# Fitting an antibody to a DUF1330 protein

The surface this antibody covers is mostly loops and short stretches of strand, where acidic side chains and arginines lie among small hydrophobic patches. It belongs to a DUF1330 domain-containing protein from Sphingomonadaceae.

The target sequence, which may be one domain of the protein: MAALMIIYMNITDDSWMESYFAEVPKLLAEYGAETIAGSRHIMRIEGAMPEPDRMAVLRFPSIDAIERFMADERYQPWRQERQRGAAAEIFVFDNAVKRGELA

The starting antibody Fv: VH: QVQLVQSGAEVKKPGASVKVSCKASGYTFTDYKISWVRQAPGQGLEWMGWIRPYFGSTNYAQKLQGRVTMTTDTSTSTAYMELRSLRSDDTAVYYCARGIFDRKSGFGLWGRGTLVTVSS VL: DIQMTQSPSSVSASVGDRVTITCRASQGISFYLAWYQQKPGKAPKLLIYAAKRLQSGVPSRFSGSGSGTDFTLTISSLQPEDFATYYCQQNYLTPFTFGGGTKVEIK

In silico complex, binder last:
């Protein structure tokens, strides 16, 4: 069952980003992940949450693939660098609900 | 060189409107929000709002909602702040400002300020 | 709105003194705190962003600390050019409110 990862990110220090985005995609590819969207131009339409500096959407083949990626020892140094320089909110859900069924 | 150049000082009567301009140069205008900050004589700094040129979207301080309009002209890289129904306590220096980065950061770039005097 | 309470409102100090200015937010703002210096007739000048990061060209005698609600600007050894008014500002949630200012005066 395909899964989506939605990322909201606020950046305090960008020194980690060049190497992170050069290397982490290689590891993501081993887990079947694909970046669907990303932007630095974010507009809040509704609500009171602080606007993030960046947003991204990734697709994985399953929630299990996401969990294995997040636990991978090779990712942990990169995760720590990201967490040092950014505050992220990451949400995951499966793509099981047909359109119109949310109501 | 990266800079913000503001229009000159204005003298207005109560009830009038003022429109201050802020011309940006030396960077990609649509990549950064432009904030407006005012300072009454001898007083502190007050954030008025921002405009995001990329979308033309705005966020205003609630106390100014209904009296302020912020716009941009991307063809001239210029931001505008219009304040309507002026009162004597709107007398202030009005600054435009930009963050250091295209993300939440301090205002590293400021215009020199525009004095707006509201008096009978 | 997030209220920023700055103290003291003024301080008299001599060249060489250590000066500490505090800023307290009415709710958590994480690290989204900036410090500015302003001299009469001039626009504010950014000193510190993200609570503790020194802006380019700012002397190392300036430092920032804190997170959450309590923040401090320290001038380790006050210089003649440091007599000015200092403001904190949160940039966590709009409106991006400023503190009331701290005037640093020569004793």
């Amino acid at each position: 069952m395909a899964a989506l990862m939605i990322i909201y990110m606020n950046i305090t220090d960008d020194s980690w980003m060049e190497s992170y985005f050069a290397e982490v995609p290689k590891l993501l590819a081993e887990y079947g992940a694909e970046t669907i969207a990303g932007s630095r131009h974010i507009m809040r339409i509704e609500g009171a949450m602080p606007e993030p500096d960046r947003m991204a959407v990734l697709r994985f083949p399953s929630i299990d693939a996401i969990e294995r990626f997040m636990a991978d020892e090779r990712y942990q140094p990169w995760r720590q660098e990201r967490q040092r320089g950014a505050a992220a909110e990451i949400f995951v859900f499966d793509n099981a609900v047909k359109r119109g069924e949310l109501a | 060189q990266v800079q913000l150049v503001q229009s000159g000082a204005e003298v207005k009567k109560p009830g009038a409107s003022v429109k201050v301009s802020c011309k940006a140069s030396g960077y990609t205008f649509t990549d950064y929000k432009i904030s407006w900050v005012r300072q009454a004589p001898g007083q502190g700094l007050e954030w008025m709002g921002w405009i995001r040129p990329y979308f033309g979207s705005t966020n205003y301080a609630q106390k100014l909602q209904g009296r302020v309009t912020m716009t941009t002209d991307t063809s001239t890289s210029t931001a505008y702040m219009e304040l309507r129904s002026l009162r004597s306590d709107d007398t202030a220096v009005y600054y435009c400002a930009r963050g250091i980065f295209d993300r939440k950061s301090g205002f590293g770039l400021w215009g020199r300020g525009t004095l707006v005097t509201v008096s009978s | 709105d997030i209220q920023m309470t700055q103290s003291p409102s003024s301080v008299s100090a001599s060249v060489g003194d250590r000066v500490t200015i505090t800023c307290r937010a009415s709710q958590g703002i994480s690290f989204y705190l900036a410090w500015y210096q302003q001299k009469p007739g001039k626009a504010p000048k950014l000193l510190i962003y993200a609570a503790k990061r020194l802006q380019s060209g700012v002397p190392s005698r300036f430092s920032g600390s804190g997170s959450g609600t309590d923040f401090t600007l320290t001038i380790s050894s006050l210089q003649p050019e440091d007599f000015a008014t200092y403001y904190c500002q949160q940039n966590y949630l709009t409106p991006f409110t400023f503190g009331g200012g701290t005037k640093v005066e020569i004793k």

Antibody residues carry a VH or VL prefix, and unprefixed residues belong to the target. Numbering runs sequentially along each chain. All structures here are computer predictions, and the outcomes come from scoring their interfaces rather than from measurement.

At the start, VH covers Arg40 to Met43 and the acidic pair Glu51 and Asp53, VL rests on Pro50, and both chains meet the stretch from Asn10 to Asp14. Each trial modifies the best design so far, called the reference, and is compared with it.

## CDR-H3 and CDR-H1

What does the charge reversal VH R103E do to a site where arginine lies against Ile11 and forms a salt bridge with Asp14? It scores above the starting design and becomes the reference. The glutamate has no steady partner, and VH Lys104 loses its salt bridge with Asp53, among other losses. However, VH Phe101 now meets Ile11, and VH Asp31 engages Arg40 more closely. The benefit may come from this resettling of the neighbors.

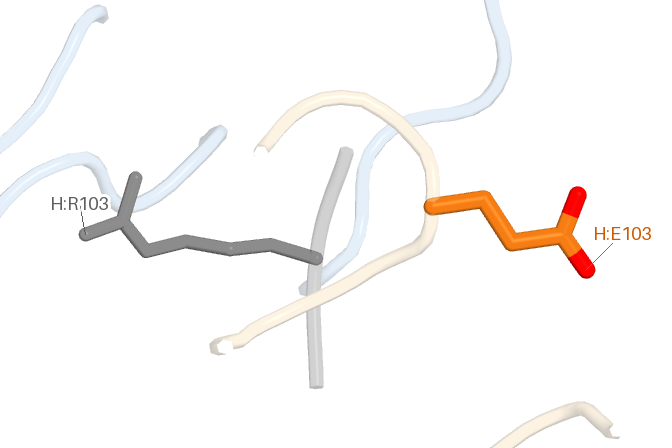
VH R103E, with the old binder laid onto the new pose, the old side chain gray and the new one orange; target residues, blue in other close-ups, are too distant to draw. Each close-up shows one of several predicted models, with close polar atoms joined by dashes; only those that persist from model to model count as bonds in the text.

VH Ser105 only grazes Ile11, so what happens with a larger, hydrophobic side chain, VH S105L? The variant scores far below the reference. The antibody can no longer be placed with confidence, leaving no contacts to explain why.

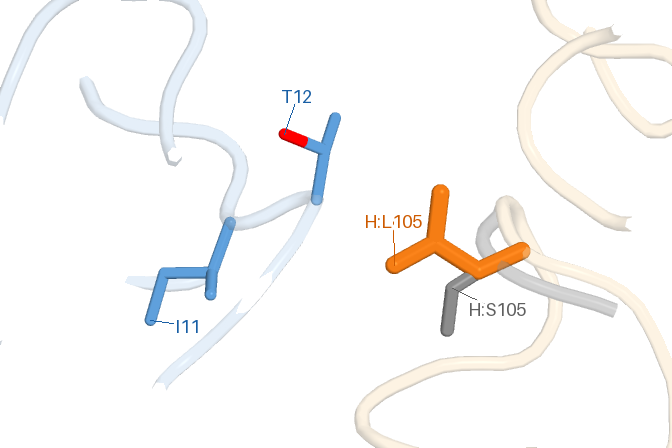
VH S105L beside Ile11 and Thr12.

VH Asp31 holds Arg40 through packing, a salt bridge and a backbone hydrogen bond. How does VH D31S fare? It scores below the reference. Only the backbone bond survives, which suggests that the carboxylate's pairing with the positive arginine is worth keeping.

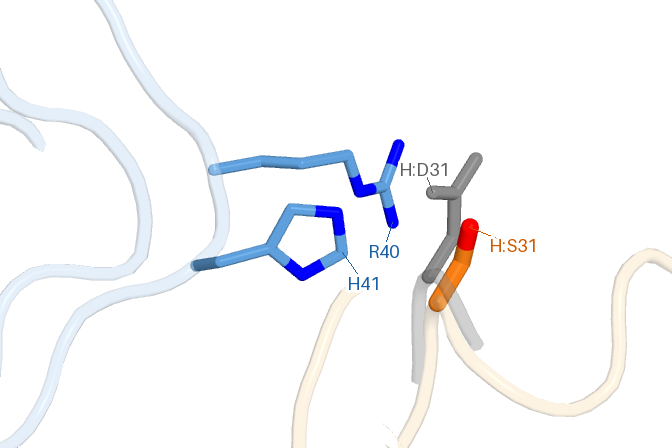
VH D31S beside Arg40 and His41.

The ring of VH Phe101 lies across Ile11, Thr12, Asp13 and Asp14. What if VH F101Q puts a polar side chain on this largely polar stretch? The score falls far below the reference, and the pose becomes uncertain. A broad, rigid ring probably offers the loop a packing surface that flexible glutamine cannot.

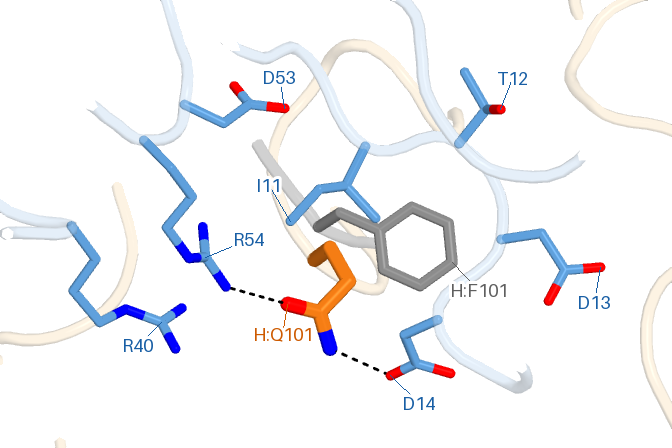
VH F101Q with Ile11 to Asp14, Arg40, Asp53 and Arg54.

## Around Thr12, Arg40 and Glu51

The framework residue VL Tyr49 hydrogen bonds to the backbone of Thr12. What comes of removing its hydroxyl with VL Y49F? The variant scores about level with the reference, so tyrosine stays. Phenylalanine rests against Thr12, while VH Lys104 picks up packing with Asn10. The hydrogen bond appears dispensable when the ring remains.

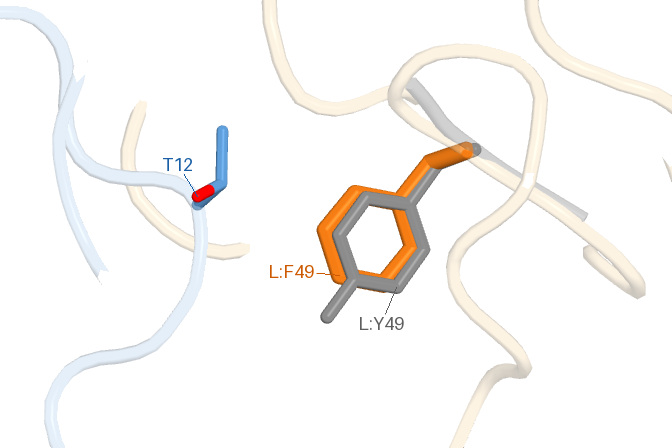
VL Y49F beside Thr12.

What about VH D31G, which removes the side chain that pairs with Arg40? This scores far below the reference, with no reliable pose. Like serine, glycine gives up the charge, and its extra flexibility may also unsettle the backbone bond that serine keeps.

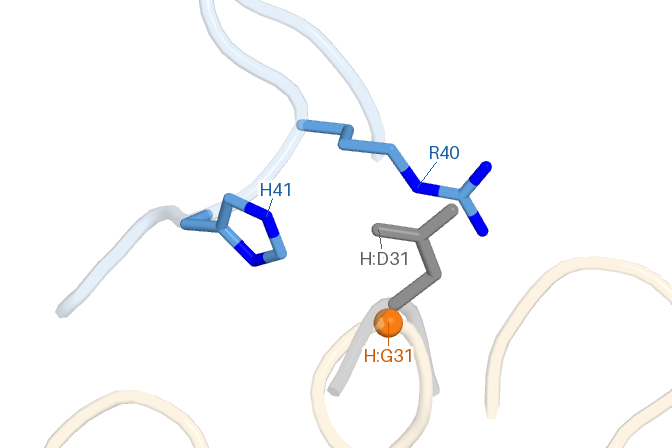
VH D31G beside Arg40 and His41.

VH Arg52 forms a salt bridge with Glu51, leans on Met43 and hydrogen bonds to the Ile42 backbone. What happens when VH R52N joins VH F101Q, which replaces the ring over Ile11 to Asp14? The pair scores far below the reference and cannot be confidently positioned. Since VH F101Q does that alone, the trial says little about the asparagine.

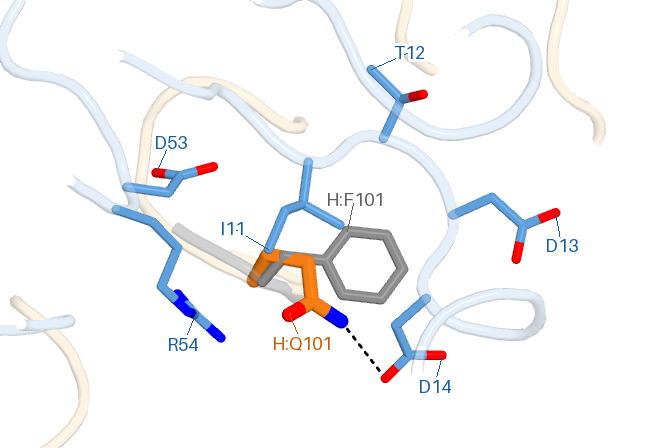
VH F101Q, one of the paired changes, with Ile11 to Asp14, Asp53 and Arg54.

VL Tyr49 and VL Arg53 both hydrogen bond to Thr12, and the arginine also packs there and bonds to the Arg84 backbone. How do VL Y49S and VL R53W do together? They score below the reference. Serine makes no lasting contact, and tryptophan lies against Arg84. Packing gained at Asn10 apparently fails to repay the loss around Thr12, though neither change can be singled out.

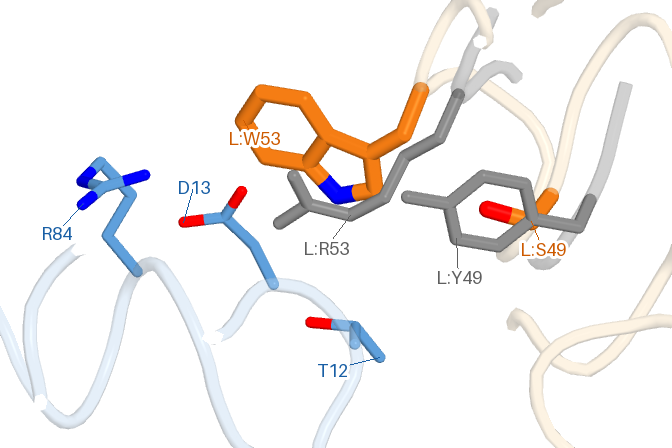
VL Y49S and VL R53W with Thr12, Asp13 and Arg84.

## CDR-H2 and the surrounding loops

VH Phe55 sits on His41 and Met43, while VH Ser105 just brushes Ile11. What follows from enlarging both with VH F55Y and VH S105I? The result scores below the reference. Tyrosine keeps the packing and adds a hydrogen bond to the His41 backbone, and isoleucine reaches Ile11 and Thr12. The cost may lie elsewhere: VH Asp31 loses its backbone bond to Arg40, and VL Arg53 comes near the similarly charged Arg84.

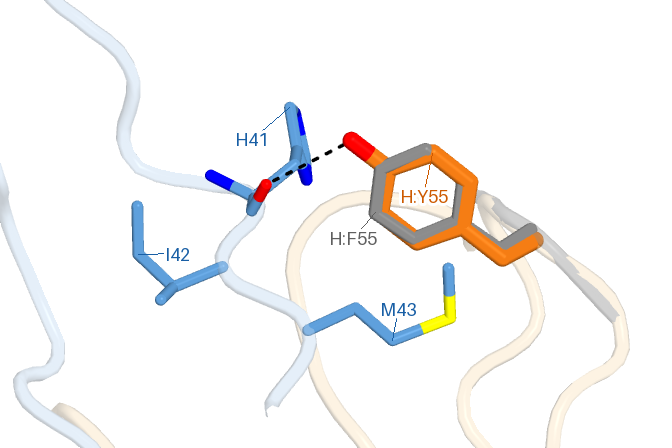
VH F55Y beside His41, Ile42 and Met43.

Where does the design land with VH D31I and VH Y54F, which replace the acidic partner of Arg40 and a tyrosine resting on His41? It scores far below the reference, without a trustworthy pose. Losing the aspartate is a plausible cause, given the serine and glycine results, but the missing tyrosine hydroxyl could contribute.

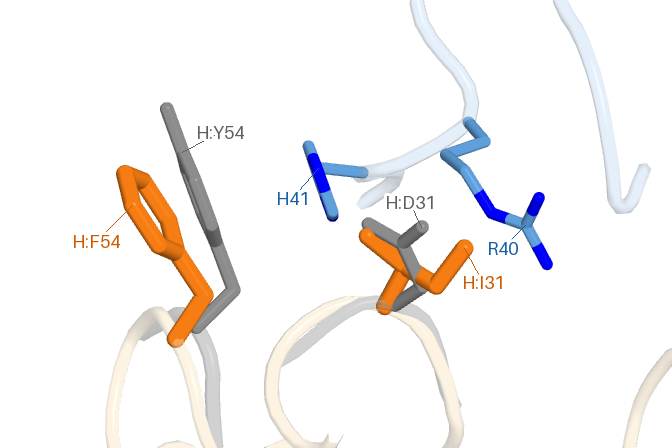
VH D31I and VH Y54F, laid onto the reference pose, with Arg40 and His41.

What if VH R52G removes the arginine spanning Ile42, Met43 and Glu51, while VH S105G removes the serine near Ile11? This variant scores far below the reference, and its placement is unresolved. Lost arginine contacts or looser loops could each be responsible.

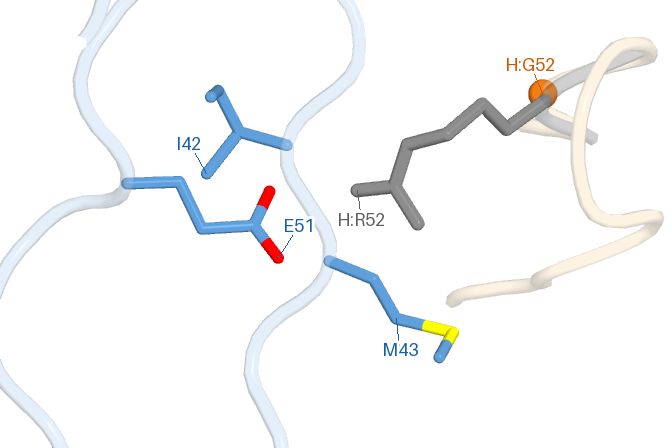
VH R52G with Ile42, Met43 and Glu51.

VH Trp50 makes only glancing contact with Glu51, and VL Phe31 lies against Thr12 and Ala87. What is the effect of shrinking both through VH W50F and VL F31L? The pair scores above the reference, and both changes are carried forward. The new phenylalanine just skims Glu51, as the leucine does Thr12. VH Lys104 and VL Tyr32 gain packing on Asn10, although VL Arg53 nears the positive Arg84. Smaller side chains may let the interface settle, but the same Asn10 contacts appear in an earlier, lower-scoring variant, so they are not a full explanation.

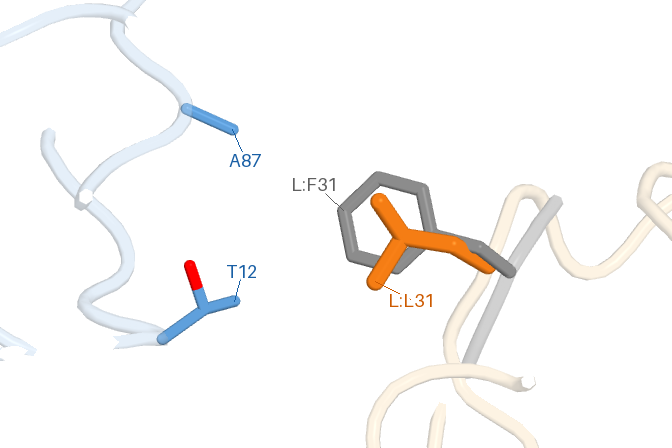
VL F31L with Thr12 and Ala87.

## The acidic patch and the Thr12 loop

VH Asp102, initially paired with Arg40 and Arg54, sits against Asp53 in the current reference. What does VH D102S do there? It scores above the reference and takes its place. Serine hydrogen bonds to Asp53, probably turning a repulsion between carboxylates into a favorable contact. That seems to outweigh some lost contact with Asn10 and the approach of VH Glu103 to the negative Glu51.

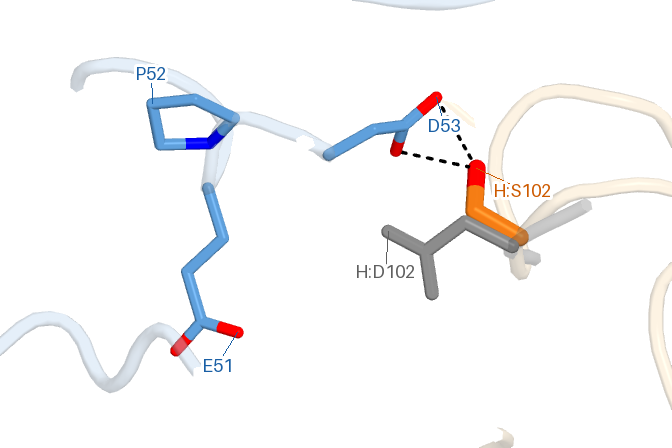
VH D102S beside Glu51, Pro52 and Asp53.

With VH Ser102 bonded to Asp53, and VL Tyr49 resting on Thr12 and bonded to its backbone, how do VH S102T and VL Y49R compare? Together they score far below the reference. Both hydrogen bonds persist, threonine adds packing on Asp53, and the new arginine forms a salt bridge with Asp13. Yet VL Arg53 leaves Thr12 for Asp13, and VL Tyr32 loses its hydrogen bond to Asn10. Disruption of these VL contacts may explain the drop, though either change could be involved.

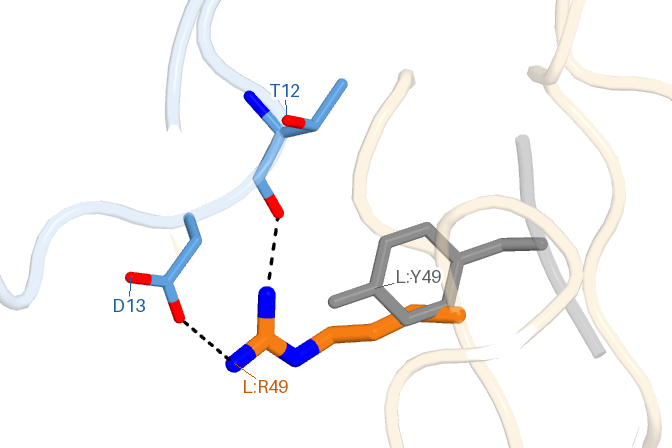
VL Y49R beside Thr12 and Asp13.

What happens when VH F101N puts a short amide in place of the ring covering Ile11 to Asp14? The design scores below the reference. Asparagine still touches Ile11 and Asp14 and bonds to the Thr12 backbone, but the packing on Thr12 and Asp13 goes, as does the bond from VL Tyr32 to Asn10. As with glutamine, an amide seems a poor substitute for the ring's broad face.

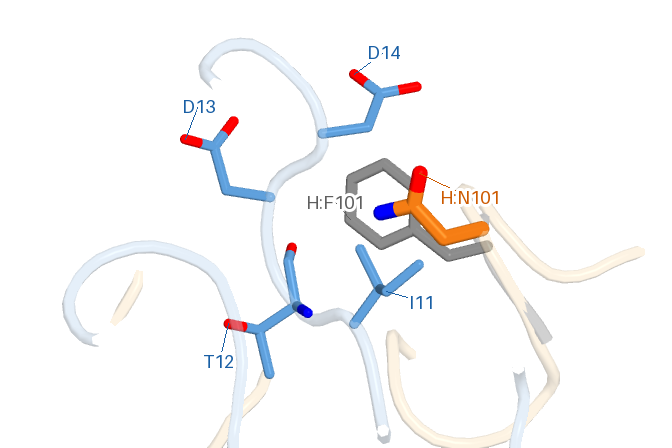
VH F101N with Ile11, Thr12, Asp13 and Asp14.

VH Lys33 forms a salt bridge with Glu51, and VL Leu93 rests on Pro50. How does the conservative pair VH K33R and VL L93V perform? Its score comes in below the reference. Both contacts remain, and arginine adds a hydrogen bond to the Ile42 backbone, but VH Asp31 loses its salt bridge with Arg40. That loss is a possible cause, echoing VH D31S.

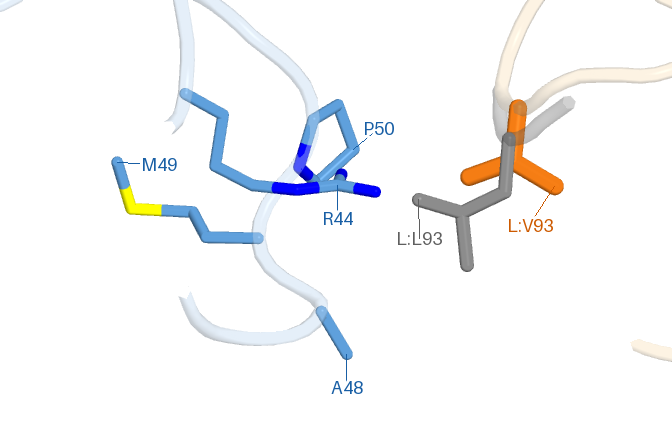
VL L93V with Arg44, Ala48, Met49 and Pro50.

What does VH K33E do by reversing the charge of the lysine paired with Glu51? It scores far below the reference, and no dependable pose emerges. The likely reason is that attraction to Glu51 becomes repulsion.

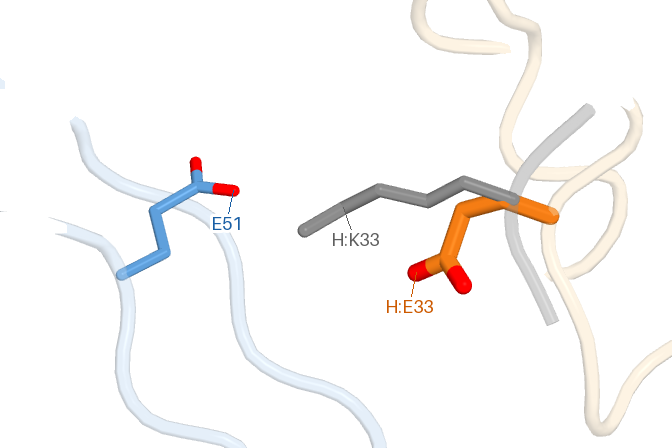
VH K33E beside Glu51.

## The whole interface

The best design carries VH W50F, VH D102S, VH R103E and VL F31L. It scores far above the start, and its interface is predicted with moderate confidence.

Its sequence: VH: QVQLVQSGAEVKKPGASVKVSCKASGYTFTDYKISWVRQAPGQGLEWMGFIRPYFGSTNYAQKLQGRVTMTTDTSTSTAYMELRSLRSDDTAVYYCARGIFSEKSGFGLWGRGTLVTVSS VL: DIQMTQSPSSVSASVGDRVTITCRASQGISLYLAWYQQKPGKAPKLLIYAAKRLQSGVPSRFSGSGSGTDFTLTISSLQPEDFATYYCQQNYLTPFTFGGGTKVEIK

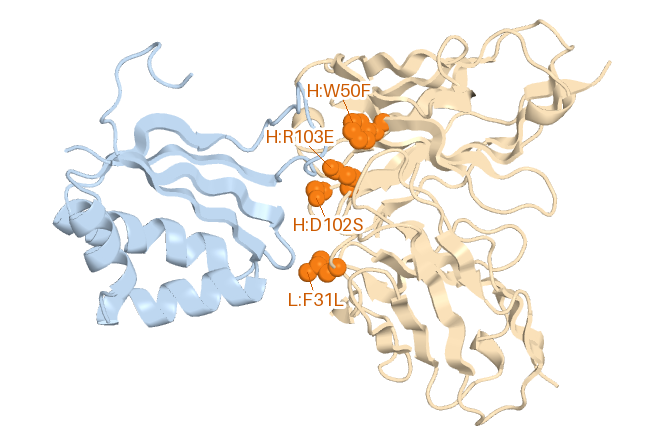
The final complex, with the target pale blue, the antibody pale orange and side chains that differ from the start as orange spheres.

The predictions favor matching charge locally. Arg40 is best served by an acid at VH Asp31, and Glu51 by the positive VH Lys33 and VH Arg52, although the arginine is never changed alone. Asp53 takes a small, neutral hydrogen bond donor at VH Ser102, and in the final model it again pairs with VH Lys104. At VH position 103, glutamate is preferred to arginine, apparently for indirect reasons.

They also favor aromatic packing, most clearly VH Phe101 across Ile11 to Asp14, with either tyrosine or phenylalanine at VL position 49 against Thr12. VH Tyr54 and VH Phe55 cover the His41 to Met43 stretch, VL Tyr92 and VL Leu93 cover Pro50, and VL Tyr32 and VL Arg53 supply hydrogen bonds to Asn10 and Thr12.

The changes to avoid, by these predictions, are removing the acid that faces Arg40, placing an acid at VH position 33, swapping VH Phe101 for an amide and putting leucine at VH position 105. A new hydrogen bond or salt bridge should be weighed against what shifts elsewhere, since several variants gain one, lose contact with Arg40 or Thr12, and score below the reference.